User: The target is an Aeromonas glyoxalase/fosfomycin resistance/dioxygenase domain-containing protein: MAGAARAGALIYVSDLARQIRFYQTLLGMQVLHHADDYAVLENADTQLVLHSIPAPYADKVVVHNPPQIRETSAIKLFFSVSSLAQAEVKAADLGGGLLPAQWSGPGFVMRNGFDPEGNVLQLREWLAESTE

The starting antibody Fv is: VH: EVKLHQSGAELVNPGASVKISCKAPGYTFNYHFMEWVKQRPGHGLEWIGEILPGSGIINYNEKFKDKATFTADTSSNTAYMQLSSLTSDDSAVYYCAKISLRYWGQGTTVTVSS VL: DIELTQSPSSMYASLGERVTITCKASQDINLLLNWFQQKPGKSPKTLIYHADLLADGVPSRFSGSGSGQDYSLIISSLEFEDMGIYYCLQSNERPKTFGGGTKLELK

Computed backbone of the complex, before any changes:
Amino acid sequence: MAGAARAGALIYVSDLARQIRFYQTLLGMQVLHHADDYAVLENADTQLVLHSIPAPYADKVVVHNPPQIRETSAIKLFFSVSSLAQAEVKAADLGGGLLPAQWSGPGFVMRNGFDPEGNVLQLREWLAESTE
Amino acid sequence: EVKLHQSGAELVNPGASVKISCKAPGYTFNYHFMEWVKQRPGHGLEWIGEILPGSGIINYNEKFKDKATFTADTSSNTAYMQLSSLTSDDSAVYYCAKISLRYWGQGTTVTVSS
Amino acid sequence: DIELTQSPSSMYASLGERVTITCKASQDINLLLNWFQQKPGKSPKTLIYHADLLADGVPSRFSGSGSGQDYSLIISSLEFEDMGIYYCLQSNERPKTFGGGTKLELK
């Protein structure tokens, strides 16, 4: 039986509670571990760590509300969802959003988006195989 | 903070239509729902529905789908709600709101004359 | 549609008292419950979103709790400016629906 070989990501956040709620609700993630300054979230696909920005730097971070999208990031995480249409509604309700453009890849459609702090992400909806 | 600015009060005849505007500042107009809420004196709040201006998704509360029509102008960051076939039951304060009702406009009073 | 039942429908309380307002949903709403305050002649103001997240600029004496079908808004020490009507809202399903409101008046 293959072990859980995992790749994951860590995102520094200004508002830990809000960011946990966004990823938990949007992606159906479970909170495996929650400390004062971080949480470990997981679903079937991946593990995500949300970590408060360390105190020496926290006062220098500008909190935008509504978020300013960090369009120049060199890294964009991608996640699978069961429905881009449903995800768009949830992301908007949670303070993030999806951008309007949609693309196709092998067996999936995708849209770019952002979380409540403006971190960029991509959501992918896998197309069901016909029949069976 | 997001500040939403609605059009002014309306006094209208029964059977007419009215169009209420809601201007949202900022760059995220396209990516968050603009929502509409009705409040009559002595009644609570009723969610009329929502529009997502960037994608054009519209969700109406079934109660209002034949009463309200939503549109949006992304170039001016302005959403609109048109109320048609007005009756005295449509006399109310109408609010716009964004981001799951976290930010509210100042309200627009519509009075349907008898 | 999901029904929200607020309790009480009205109440009197004294300055400095702890006030609790409840909102019961007809089905599980997965923490997607917001609380609003409305003062006479004003727009509603968001206090709490997603059950227990404090909205920006809202005093820390306000808090929310709950899960599943049962939610509460708590004012730890009532102040004069807290008079008004309080509403809950669920956003788990469309149409979004409000509770009937709770009028809070000073004794």
């Amino acid at each position: 039986m293959a072990g859980a070989a995992r790749a994951g990501a860590l995102i520094y956040v200004s508002d830990l509670a809000r960011q946990i709620r966004f990823y938990q609700t949007l992606l159906g993630m479970q909170v495996l571990h929650h400390a004062d300054d971080y949480a470990v979230l997981e679903n079937a696909d991946t593990q995500l760590v949300l970590h408060s920005i360390p105190a020496p730097y926290a006062d220098k971070v500008v909190v935008h509300n509504p978020p300013q999208i960090r369009e120049t990031s060199a890294i964009k995480l991608f996640f699978s969802v069961s429905s881009l249409a449903q995800a768009e509604v949830k992301a908007a309700d949670l303070g993030g959003g999806l951008l309007p453009a949609q693309w196709s890849g092998p067996g999936f459609v995708m849209r770019n988006g952002f979380d409540p702090e403006g971190n960029v992400l991509q959501l992918r909806e896998w197309l069901a195989e016909s029949t069976e | 903070e997001v500040k939403l600015h609605q059009s002014g009060a309306e006094l209208v005849n029964p059977g007419a239509s009215v169009k209420i505007s809601c201007k949202a500042p900022g760059y995220t107009f396209n990516y968050h729902f603009m929502e509409w809420v009705k409040q009559r004196p002595g009644h609570g709040l009723e969610w009329i529905g929502e529009i997502l201006p960037g994608s054009g998704i519209i969700n109406y509360n079934e109660k209002f789908k034949d009463k309200a029509t939503f549109t949006a102008d992304t170039s001016s960051n302005t959403a609109y709600m048109q109320l048609s076939s007005l009756t005295s039951d449509d006399s109310a304060v109408y609010y716009c709101a964004k981001i799951s009702l976290r930010y509210w406009g100042q309200g627009t009073t519509v009075t349907v004359s008898s | 549609d999901i029904e929200l039942t607020q309790s009480p429908s009205s109440m009197y309380a004294s300055l400095g008292e702890r006030v609790t307002i409840t909102c019961k949903a007809s089905q599980d709403i997965n923490l997607l419950l917001n609380w609003f305050q409305q003062k006479p002649g004003k727009s509603p103001k968001t206090l709490i979103y997603h059950a227990d997240l404090l909205a920006d600029g809202v005093p820390s004496r306000f808090s929310g709790s709950g899960s599943g079908q049962d939610y509460s808004l708590i004012i730890s020490s009532l102040e004069f400016e807290d008079m008004g009507i309080y509403y809950c809202l669920q956003s788990n399903e469309r149409p979004k629906t409000f509770g009937g409101g709770t009028k809070l008046e000073l004794k």

How does it sit?

Model: Structures and binding effects here are all computed, judged from modelled interfaces rather than measured. Numbering runs sequentially along each chain, and residues without a VH or VL label are the target's.

CDR-H1 lies across the target's loops around P66, G95 and L99. CDR-H2 meets helical E88, while CDR-H3 reaches N65, P66 and D93. VL D52 forms a salt bridge with R21, as VL R94 and VL K96 do with D93. Each variant is built on and compared with the template, the best design so far.

User: VH F33 packs against V89 and A92, and VL S91 grazes D93. Is VH F33Y/VL S91E favourable or unfavourable for binding?

Model: Unfavourable, by prediction, and no reliable pose emerges. The hydroxyl may suit that nonpolar patch poorly, or the glutamate may repel D93.

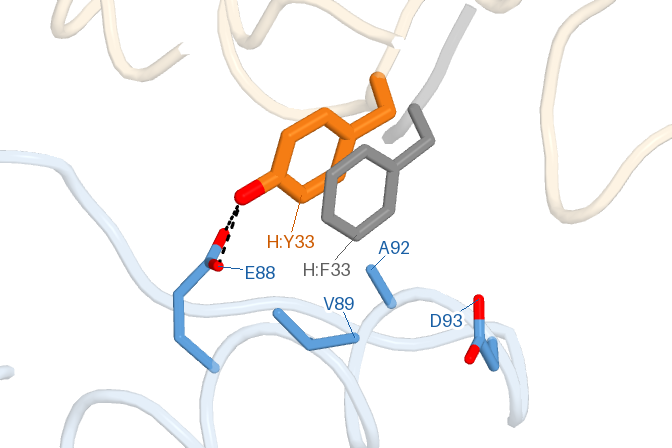
VH F33Y near E88, V89, A92 and D93, with the old side chain gray, the new one orange and target residues blue. Only one of the repeated predictions is pictured each time, with dashes for its possible hydrogen bonds; only those that persist from model to model count as bonds in the text.

User: VH Y31 rests on I69, L99 and F114. Does VH Y31M damage binding?

Model: It does; predicted binding suffers, and the pose becomes uncertain. Flexible methionine probably covers this hydrophobic patch less well than tyrosine's flat ring.

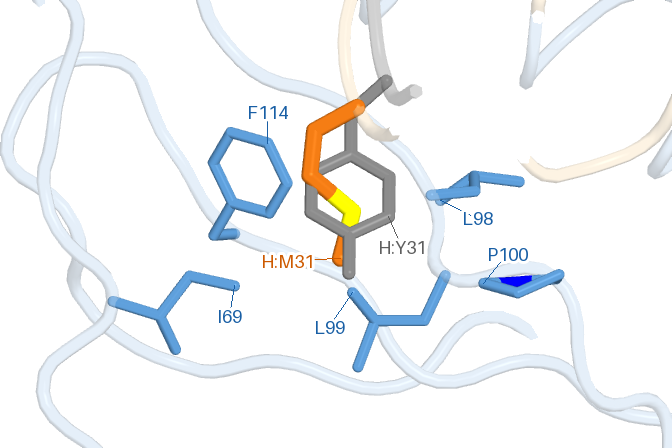
VH Y31M beside I69, L99 and F114.

User: VL K96 pairs with D93. What affinity change is expected for VL K96N?

Model: A predicted increase, making this the template. The asparagine has no steady target contact, but VH S100 gains a hydrogen bond to the A92 backbone, and VH L101 packs on P66 and bonds to N65 through its own backbone. A better-seated CDR-H3 may outweigh the lost salt bridge.

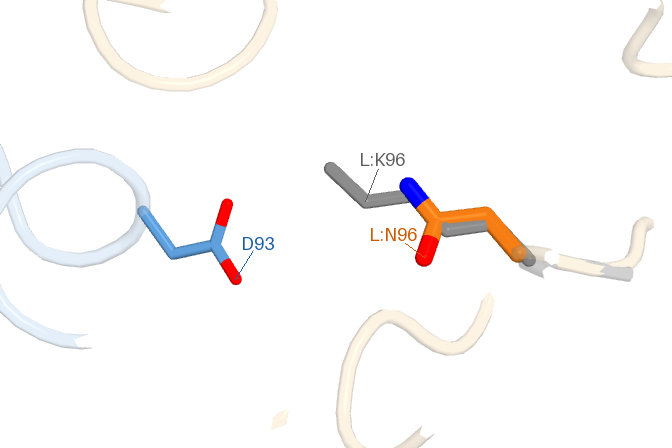
VL K96N next to D93.

User: VL A51 has no steady contact, and VL L53 lies against A17 and R18. Can I order VL A51N/L53I without worrying about losing binding?

Model: Going by the prediction, yes: binding should improve, and both mutations join the template. VL N51 brushes R21, VL I53 keeps only A17, and VH Y27 leaves Q68. These contacts don't explain the gain, and neither mutation can be credited alone.

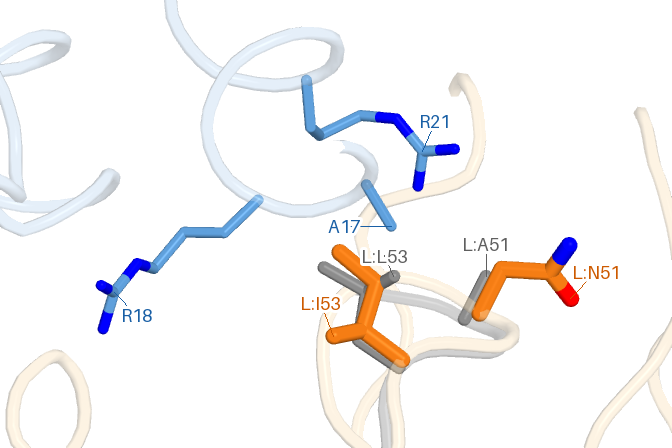
VL A51N/L53I beside A17, R18 and R21.

User: VH T28 touches P66, while VH S100 bonds to the A92 backbone and packs on D93. Is VH T28P/S100P predicted to improve on the template?

Model: No, it is a predicted step backward. The prolines keep the P66 and D93 packing, but the A92 bond goes, and VH L101 releases N65 and P66. Proline cannot donate a hydrogen bond and may reshape CDR-H3, though either mutation could be responsible.

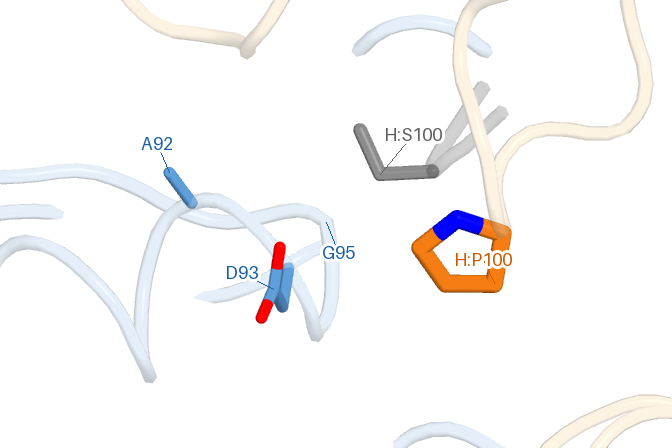
VH S100P near A92, D93 and G95.

User: VH S100 has those same contacts, and VL N96 has no steady partner. After VH S100P/VL N96K, does the binder attach better?

Model: No, about as before in the model, so the template stays. VH P100 loses the A92 bond but packs on D93 and G95. VL K96 regains its salt bridge with D93, and VH L101 keeps its hold. Gains and losses may cancel.

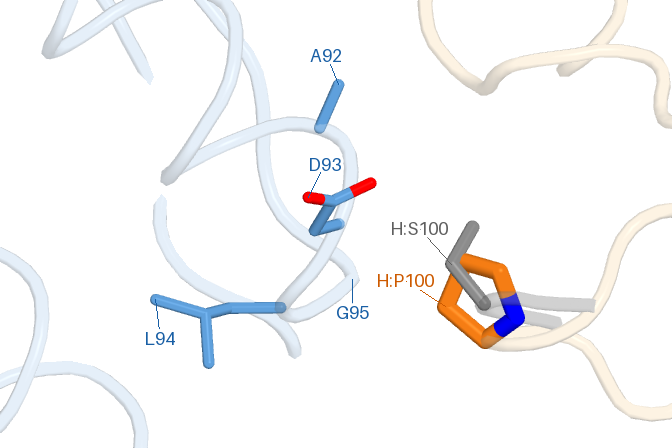
VH S100P among A92, D93, L94 and G95.

User: VH Y31 covers L99 and F114, and VH L101 holds N65 and P66. Is VH Y31N/L101V favourable or unfavourable?

Model: It is predicted to be unfavourable. Valine preserves the leucine's contacts, but VH N31 reaches only F114, and VH H32 loses G96. I suspect the small, polar asparagine covers the hydrophobic patch poorly, although it isn't tested alone.

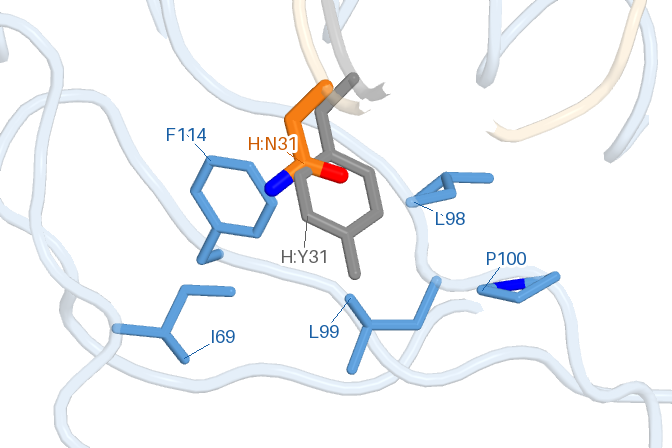
VH Y31N beside L99 and F114.

User: Does VH S100P alone, replacing the serine that contacts A92 and D93, damage binding?

Model: It does; computed binding suffers badly. Proline still touches D93, but the A92 bond disappears along with VH L101's hold on N65 and P66. Since the same mutation looks neutral alongside VL N96K, the lysine's salt bridge plausibly steadies an otherwise disturbed loop.

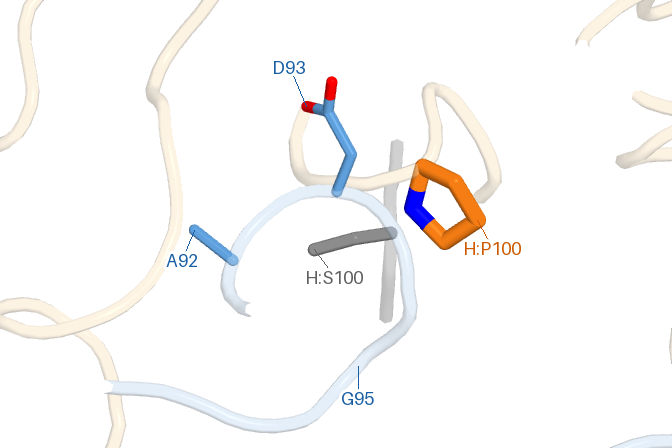
VH S100P with A92, D93 and G95.

User: VL L32 skims T25 and L94, and VL I53 sits on A17. What affinity change is expected for VL L32S/I53V?

Model: A large predicted decrease, with no dependable pose. Both side chains shrink, which may remove nonpolar support against the target's helices, but their effects can't be separated.

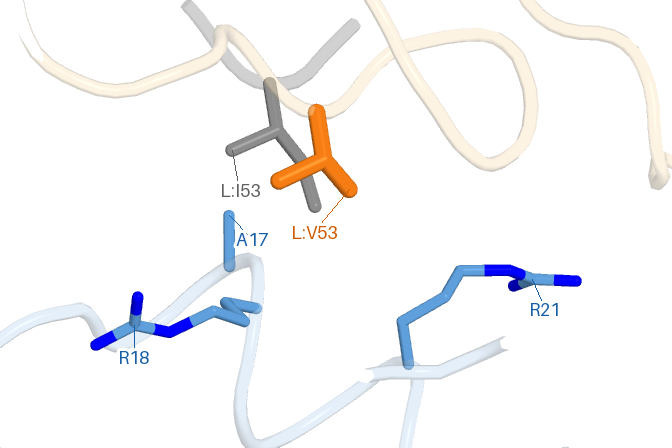
VL I53V near A17, R18 and R21.

User: VH Y31 packs on L99 and F114, and VH L101 on P66, with a backbone bond to N65. Can I order VH Y31W/L101H without risking binding?

Model: No, binding is expected to drop. Tryptophan retains L99 and F114, and histidine bonds to N65, but it loses P66, and VH S100 loses its A92 bond. Either larger ring could be nudging CDR-H3 out of place.

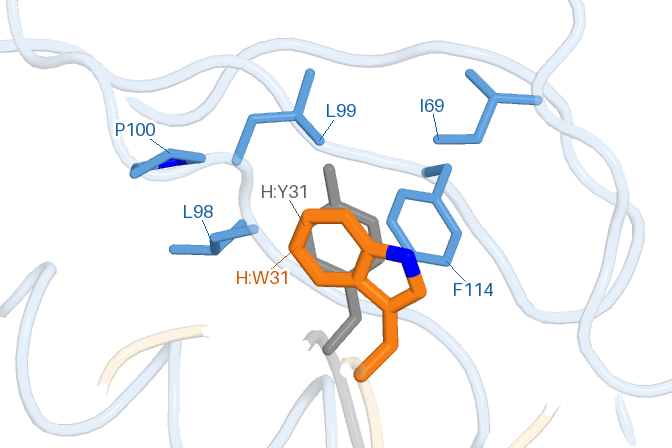
VH Y31W beside L99 and F114.

User: VH T28 lies against P66. Is VH T28I predicted to beat the template?

Model: No, it is a large step backward in the model. Isoleucine still touches P66, and VH Y31 gains I69 and the target's P100, but VH H32 stops packing on G95 and G96. The bulkier side chain may shift CDR-H1 away from that glycine loop.

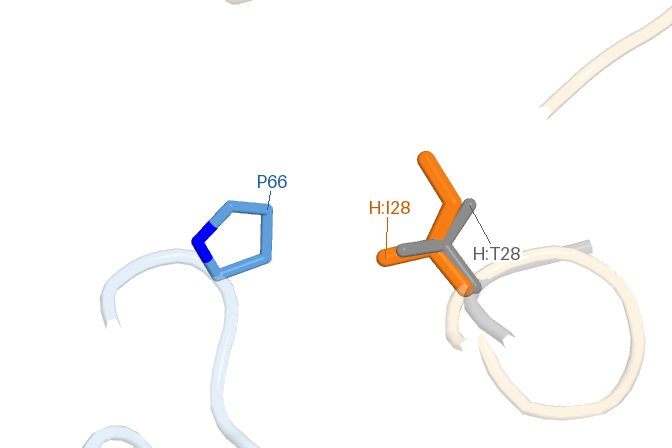
VH T28I next to P66.

User: VH Y27 packs on P66, and VH S100 contacts A92 and D93. Does the binder attach better after VH Y27D/S100L?

Model: No, it is predicted to attach far less well. Aspartate stays by P66 and leucine packs on D93 and L94, but the A92 bond and VH L101's bond to N65 vanish. Leucine may crowd the serine's site, or a charge may be a poor partner for P66.

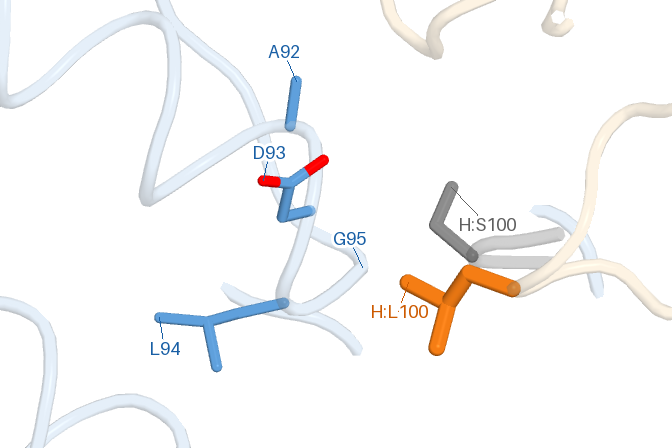
VH S100L among A92, D93, L94 and G95.

User: VL R94 forms a salt bridge with D93. Is VL R94Y favourable or unfavourable?

Model: Strongly unfavourable, as computed, and the model finds no convincing pose. With asparagine at VL 96, this mutation removes D93's remaining positive partner, probably leaving it uncompensated near acidic VH E50.

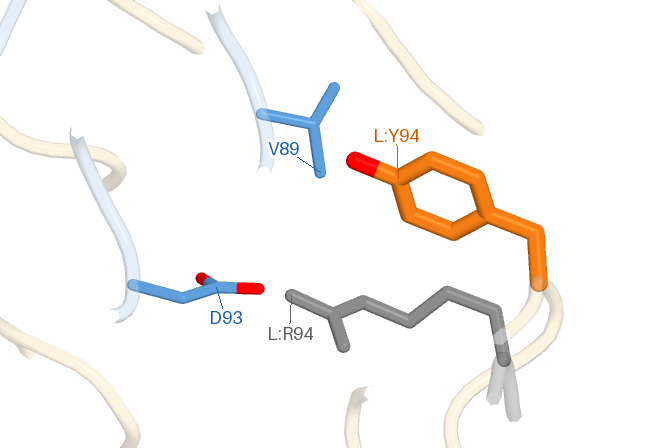
VL R94Y near V89 and D93.

User: VH T28 touches P66, and VL N96 has no steady contact. Does VH T28P/VL N96K damage binding?

Model: It doesn't; predicted binding improves, and this becomes the template. VH P28 only grazes P66, while VL K96 pairs with D93 again. VH H32 trades packing on G96 for packing on A92 and a bond to the G95 backbone, and VH Y103 packs on N65. Proline may brace CDR-H1 while lysine balances D93's charge. Neither is isolated, and since removing this lysine helps the starting design in the model, its value may depend on context.

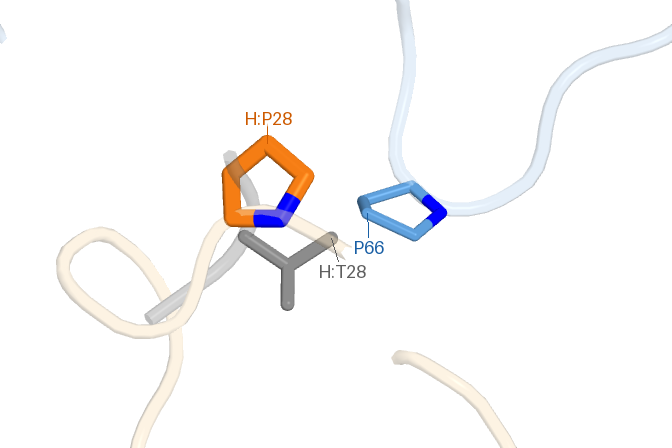
VH T28P next to P66.

User: VH L52 packs on E88, and VH S55 hydrogen-bonds to it. What affinity change is expected for VH L52F/S55H?

Model: A large predicted decrease. Histidine keeps the E88 bond and reaches the target's P100, but phenylalanine shifts to A92, and VH H32 loses its G95 bond. The added rings may be too bulky here, though which matters more is unclear.

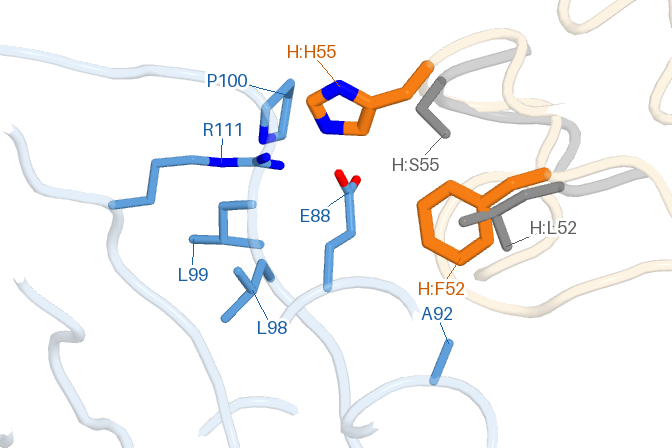
VH L52F/S55H near E88, A92 and the target's P100.

User: Which design is best overall, and what does this target want?

Model: The best carries VH T28P/VL A51N/L53I, with VL K96 restored. It has a confidently modelled interface and is predicted to bind far better than the start.

Its sequence is: VH: EVKLHQSGAELVNPGASVKISCKAPGYPFNYHFMEWVKQRPGHGLEWIGEILPGSGIINYNEKFKDKATFTADTSSNTAYMQLSSLTSDDSAVYYCAKISLRYWGQGTTVTVSS VL: DIELTQSPSSMYASLGERVTITCKASQDINLLLNWFQQKPGKSPKTLIYHNDILADGVPSRFSGSGSGQDYSLIISSLEFEDMGIYYCLQSNERPKTFGGGTKLELK

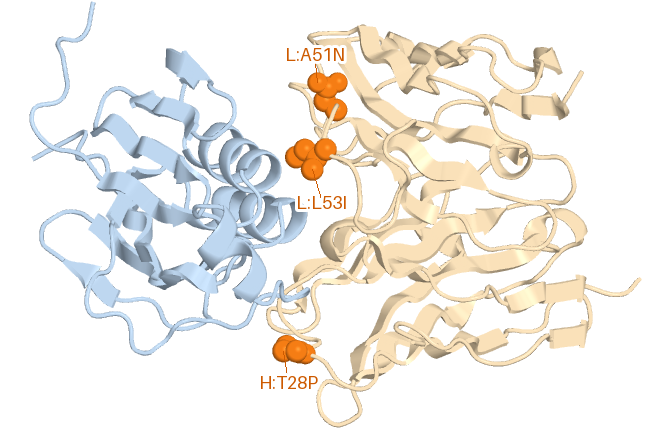
The whole final complex, with the target pale blue, the binder pale orange and side chains that differ from the start as orange spheres.

The predictions favour positive charge facing D93, above all VL R94, with VL K96 useful in some settings. They favour tyrosine at VH 31 over L99 and F114, and serine at VH 100, which can bond to the A92 backbone while VH L101 holds N65 and P66. Proline at VH 28 and the VL N51/I53 pair are supported only in combination.

The best model also keeps VH H32 bonded to the G95 and G96 backbone, VH F33 on V89 and A92, VH L52 and VH S55 against E88, and VL D52 paired with R21.

The predictions argue against isoleucine at VH 28, methionine at VH 31, proline at VH 100 without VL K96, and leaving D93 with no positive partner. Less certainly, because those mutations come in pairs, they discourage added acid near D93, bulky rings facing E88, and shrinking VL L32 and VL I53.